# Minibinder interface with the Otolin-1 C1q domain

Target, the C1q domain of human Otolin-1: ARVPRSAFSAGLSKPFPPPNIPIKFEKILYNDQGNYSPVTGKFNCSIPGTYVFSYHITVRGRPARISLVAQNKKQFKSRETLYGQEIDQASLLVILKLSAGDQVWLEVSKDWNGVYVSAEDDSIFTGFLLYPEETS

Starting minibinder, 90 residues: MKIEVLNAVVEGDSVVVQFEDKDTDEYYVVKLIIKNAALMEKLRELGKDENEYEKMLKRVKEILEKYEDKIKKEAVYDDSRGYYIITIEE

The two are predicted to dock like this:
Amino acid sequence: ARVPRSAFSAGLSKPFPPPNIPIKFEKILYNDQGNYSPVTGKFNCSIPGTYVFSYHITVRGRPARISLVAQNKKQFKSRETLYGQEIDQASLLVILKLSAGDQVWLEVSKDWNGVYVSAEDDSIFTGFLLYPEETS
Amino acid sequence: MKIEVLNAVVEGDSVVVQFEDKDTDEYYVVKLIIKNAALMEKLRELGKDENEYEKMLKRVKEILEKYEDKIKKEAVYDDSRGYYIITIEE
């Protein structure tokens, strides 16, 4: 039987994305099924099922407060608290059950907005289908 | 424009700055290439810890305000890096 596939990995190409809107990861590493949109910054679920999402975000300057948003709610939040010129990373890995049409994206808060990228320091957003929903 | 500086990081002889124009709610990122070595060194020192970091942002705000007209006229957008670039001669 055919194995359903939905996966993406995308990187940040520009530092300091605008706060409180979807962060646009424009450096496509993998997006063969086309479910991630670098234009909107959103993953669009086409196959209902259980998904893994992960981010690994370079942080510089102020701390970064990053929210993973799913089903129009800020589902998970993480914060790196380092101030200054040193480089650190904020990360999260979660499993979510999604229905077709659900969207998932990341936002950074205005007050803690230290999301960064450089030629040597990546910021990556990844998601993939672990297993599809069983039909009844 | 009414400027709120959201973040600034030192890279070499430059500072990469995110700010908001409070009149329009638009966000910008600009790389300031600082030719005055004493000024650049002061910015590096202010950026080293959390107690000094807000002072660095205040100093960067002052630079943006002083050079607002020059930035509007002369800053060049680098699409590959996602920010404007301008040289500050002070």

The site is made of target loops. Binder strand 1 runs along target R60, G61, R62 and N113, while binder N7, V9, V16, Q18 and V29 gather around target F16. Binder helix 2 meets target R62 and Y83, and binder glutamates pair with target R60, R62 and K110.

All structures and effects on binding described here are computed, not measured. Each mutant is built on and compared with the baseline, meaning the best design so far.

## Strand 1 and the edges of the site

In the I34E+G47E mutant, the binder's predicted hold on the target is weaker. On helix 1, G47 only grazes target G84 and Q85, whereas E47 rests against both, hydrogen-bonds to Q85 and forms a salt bridge with target R60. Meanwhile, binder E4 loses its salt bridge to target K110, and binder L6 its backbone hydrogen bond to target N113. Position 34, on strand 3, makes no lasting target contact, though a charge there could disturb the fold.

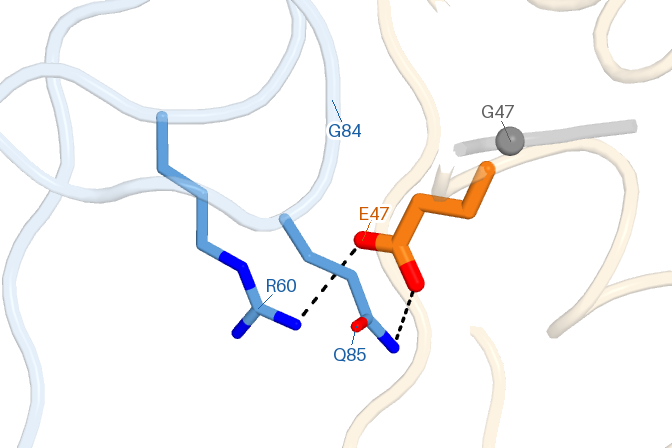
G47E, with the old side chain in gray, the new one in orange and target R60, G84 and Q85 in blue. Throughout, dashed lines are the polar contacts of just the one model drawn; the text goes by what most predictions agree on, which may be fewer bonds.

With E11W+K22W, the prediction is that the design binds much worse. On strand 1, E11 has a salt bridge with target R60 and a hydrogen bond to target Y116, while tryptophan merely brushes them. The loop edit K22W removes a positive charge near target K110 but adds no stable contact. Losing the polar bonds of E11 plausibly outweighs any relief from repulsion.

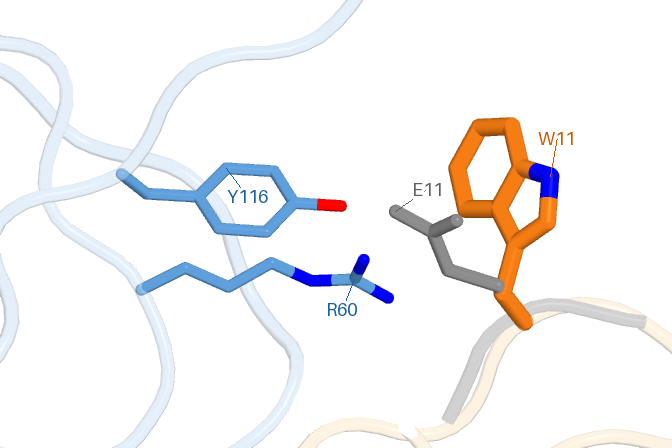
E11W beside target R60 and Y116.

Taken together, N7W+G82W appears to strongly disfavor binding in the model. Binder N7 fits among target F16, G61 and R62, hydrogen-bonding to target N113 and the backbone of R60 and R62. G82, on strand 5, only skims target K14. The mutant cannot be placed reliably, which suggests that tryptophan is a poor substitute for the small, well-connected amide, although the edits are not separated.

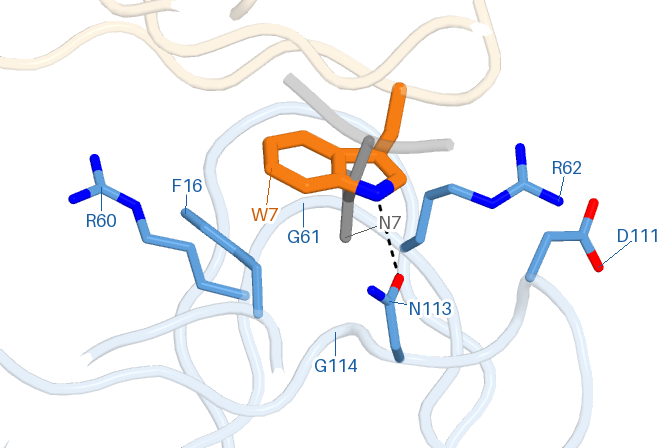
N7W among target F16, R60, G61, R62 and N113.

## Strand 2 and target F16

With Q18Y+M56L, the binder is predicted to grip the target far worse. On strand 2, Q18 lies against target F16 and hydrogen-bonds to target N113 and the backbone of F16 and P17. M56, on helix 2, has only a glancing contact with target Q85. The mutant's binding mode is too uncertain for its contacts to explain the drop.

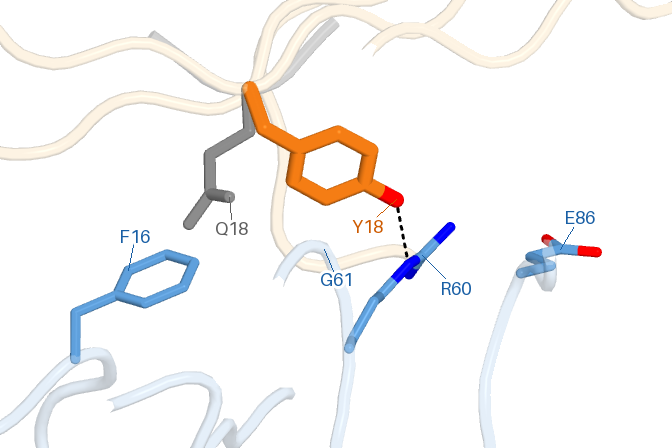
Q18Y, with the old binder laid onto the new pose near target F16, R60, G61 and E86.

Mutant Q18W+Y83I behaves as a severely compromised binder in the prediction. It replaces Q18 and also binder Y83, the strand 5 residue that leans on target P15. No dependable complex emerges. Tryptophan may be too bulky beside target F16, but the strand 5 edit could also contribute.

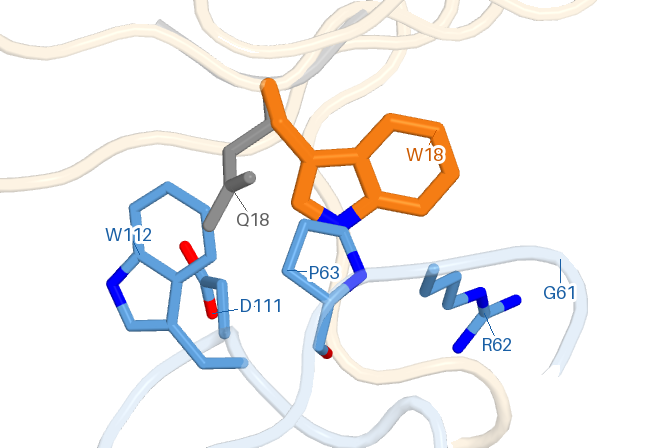
Q18W, with the old binder laid onto the new pose near target G61, R62, P63 and W112.

The V16I+I88V mutant's predicted affinity increases slightly. On strand 2, isoleucine sits against target F16 as valine does, and its extra carbon may fill the space a little better. Position 88, on strand 5, has no steady contact in either form, and binder Y83 loses touch with target P15. The small gain cannot be assigned to one edit, and both enter the baseline.

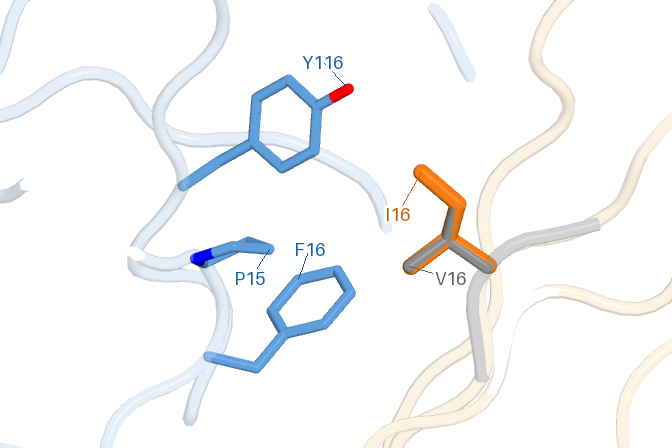
V16I beside target P15, F16 and Y116.

## The helices, strand 1 and the target's arginine loop

In the G47D+R81Y mutant, the modelled hold on the target is weaker. D47 only just reaches target R60, G84 and Q85, and the loop edit R81Y gives up faint contacts with target S13, K14 and P15. Binder Y83 regains target P15, but strand 1 loosens: L6 loses contact with target K110, V9 with target Y116, and V10 loses its backbone hydrogen bond to target Q85. That loosening may account for the decline.

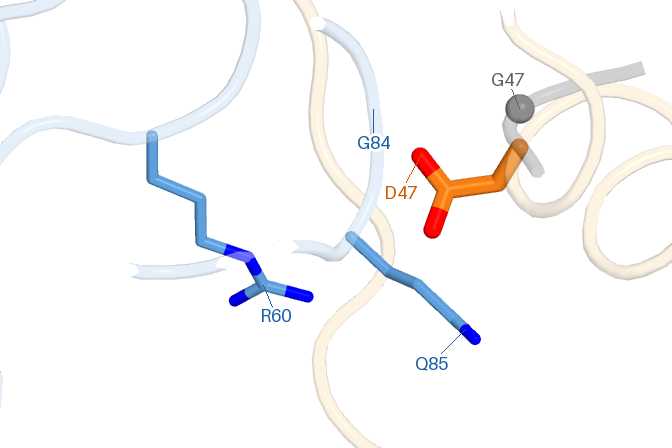
G47D near target R60, G84 and Q85.

For Y53F+D79E, the upshot is better predicted binding. On helix 2, F53 keeps the tyrosine's contacts with target G61, R62 and Y83, so the hydroxyl seems dispensable. Loop residue 79 stays marginal to target K14. Binder Y83 recovers target P15, while binder Y27 loses target P18. These small shifts do not clearly explain the gain. Both edits are carried forward.

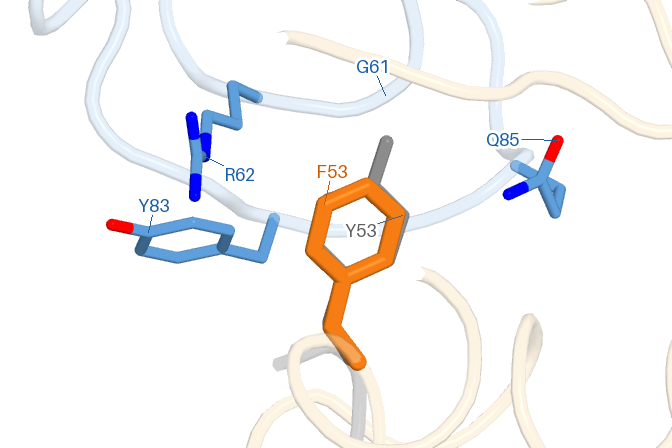
Y53F with target G61, R62, Y83 and Q85.

As a pair, V9F+E54D appears to disfavor predicted binding heavily. V9 nestles among target F16, R60 and Y116, and E54 on helix 2 forms a salt bridge with target R62. The mutant has no trustworthy placement. A larger residue at 9 may strain the fit of strand 1, and the shorter aspartate may reach the arginine less easily.

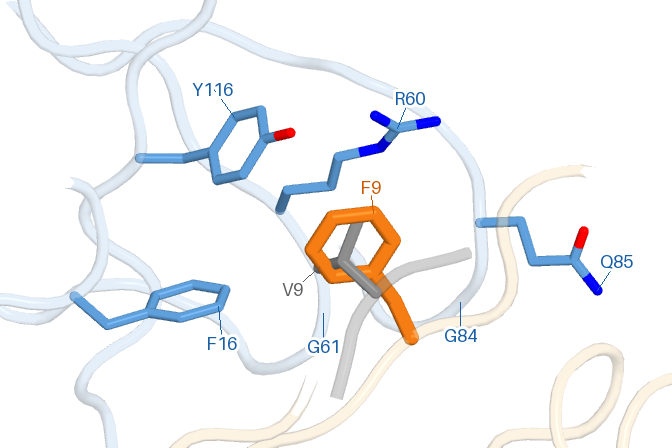
V9F among target F16, R60, Q85 and Y116.

With N7H+Q18I, the computed grip on the target is far worse. The edits replace both binder amides that flank target F16 and hydrogen-bond to target N113, and the binder's position becomes uncertain. Histidine is polar, but its ring probably cannot reproduce the bonding geometry of N7. The share due to Q18I is unknown.

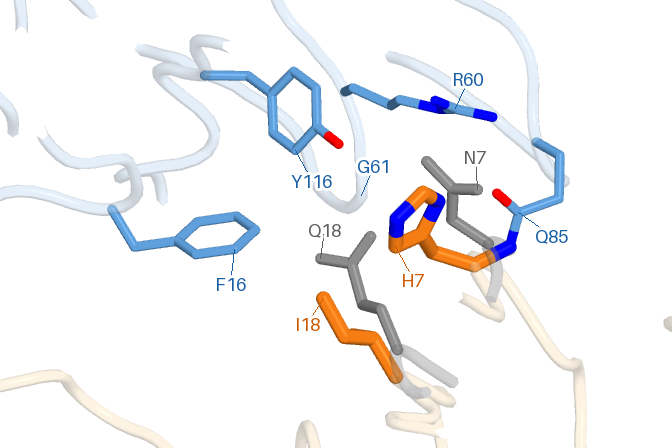
N7H+Q18I, with the old binder laid onto the new pose near target F16, R60, G61 and Y116.

## Strand 3 and the helix contacts

Mutant Y27F+G47D behaves in the model as a binder roughly equivalent to the baseline. On strand 3, F27 keeps target P19 and adds target K110. This time D47 forms a salt bridge with target R60 and backbone hydrogen bonds with target G84 and Q85. However, binder V10 lets go of target Q85 and binder E4 loses its salt bridge to target K110, so gains and losses may cancel. Neither edit is kept.

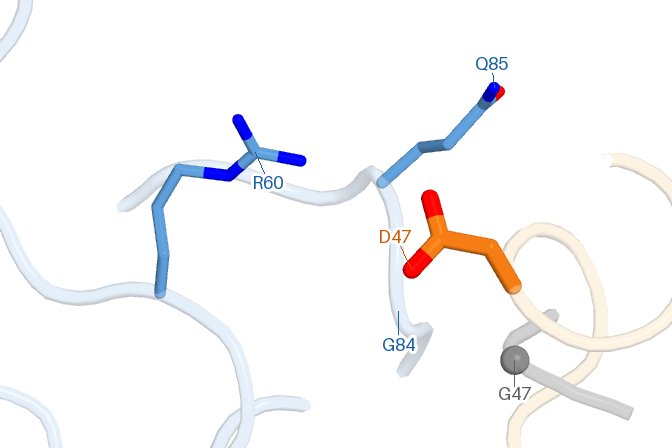
G47D alongside target R60, G84 and Q85.

The Y27I+L57F mutant's predicted affinity decreases. I27 also keeps target P19 and adds target K110, while F57 on helix 2 turns a faint contact with target R62 into a firm one. Against this, binder Q18 loses its hydrogen bonds to the backbone of target F16 and P17, and the E4 salt bridge again disappears. The added packing may come at the expense of the sheet's fit.

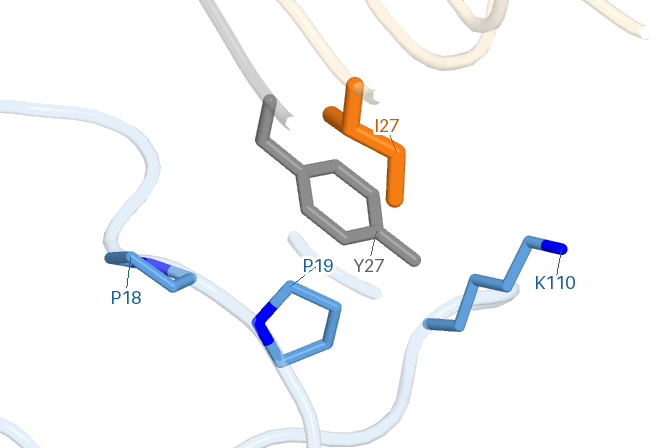
Y27I near target P18, P19 and K110.

## The sheet face around target F16

In the Q18R+M56Q mutant, the expected hold on the target is much weaker. Arginine puts a long, charged side chain where neutral Q18 meets target F16, and M56Q makes a helix position at the fringe of target Q85 more polar. The complex is not predicted with confidence. A charge may be hard to accommodate beside F16, though the helix edit could matter too.

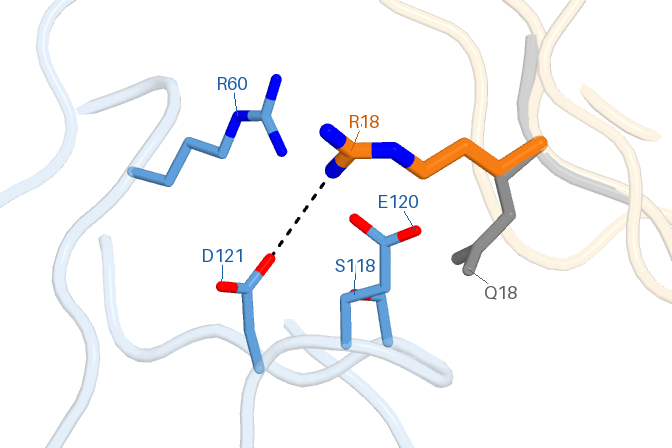
Q18R, with the old binder laid onto the new pose near target R60, S118, E120 and D121.

For N7Q+V9H, the result is far worse predicted binding. Glutamine lengthens the amide that bonds to the backbone of target R60 and R62, and histidine brings a polar ring into the valine's place between target F16 and Y116. No reliable binding mode remains. Either edit could upset the close fit of strand 1.

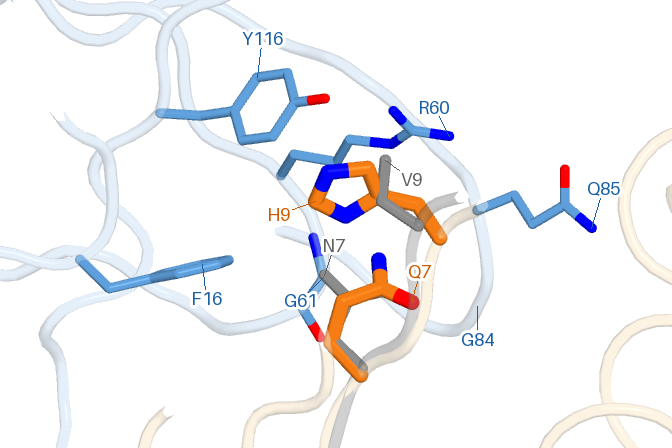
N7Q+V9H, with the old binder laid onto the new pose near target F16, R60, G61 and Y116.

Taken together, Q18F+S80A appears to favor binding in the model. F18 gives up the glutamine's hydrogen bonds and lies against target F16 and N113, so those bonds are not essential. Loop residue 80 loses a faint contact with target K14 and still grazes target S13. Nonpolar contact between the two phenyl rings is a plausible source of the gain. Tyrosine's hydroxyl, tryptophan's bulk and isoleucine's branching may fit less well, but each comes with a different partner edit. Q18F and S80A both join the baseline.

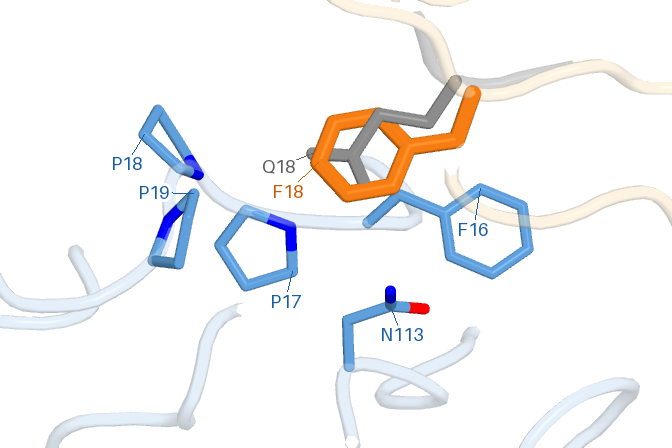
Q18F beside target F16, P17, P18, P19 and N113.

With V9F+A80H, the binder is predicted to grip the target worse. Here F9 keeps the valine's contacts with target F16, R60 and Y116, while H80 loses the slight contact with target S13. A few contacts appear elsewhere, but binder V10 loses its backbone hydrogen bonds to target R60 and Q85. The larger ring may push this stretch of strand 1 away from the target.

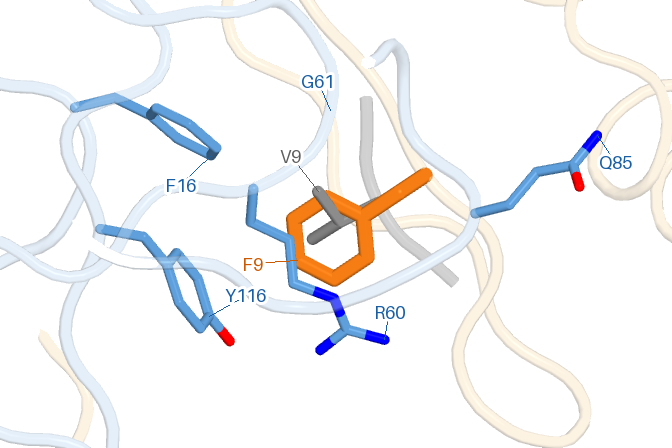
V9F with target F16, R60, G61, Q85 and Y116.

## The whole interface

The best design carries V16I+Q18F+Y53F+D79E+S80A+I88V. It is predicted to bind far better than the start, and its interface is modelled with confidence.

Final sequence: MKIEVLNAVVEGDSVIVFFEDKDTDEYYVVKLIIKNAALMEKLRELGKDENEFEKMLKRVKEILEKYEDKIKKEAVYDEARGYYIITVEE

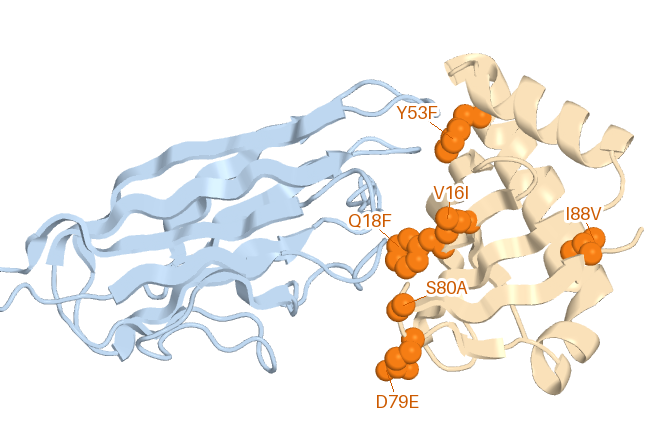
The final complex, with the target in pale blue, the binder in pale orange and side chains that differ from the start as orange spheres.

The predictions favor a binder whose strand 1 lies close to the target loops, with backbone hydrogen bonds from L6 and V10, asparagine at 7 and a small hydrophobic residue such as valine at 9. Around target F16 they favor a nonpolar surface made of binder I16, F18 and V29. On helix 2, a phenyl ring at 53 suits target G61, R62 and Y83. Binder glutamates complement the basic residues: E11 for target R60, E54 for target R62, and E4 and E20 for target K110.

Because every edit comes in a pair, these preferences for single positions are inferences. The predictions argue against larger residues at binder positions 7 and 9, against trading E11 for a bulky aromatic, and against assuming that any ring will do at 18. New contacts from binder positions 27, 47 or 57 bring no predicted benefit when the sheet's existing bonds are lost along the way.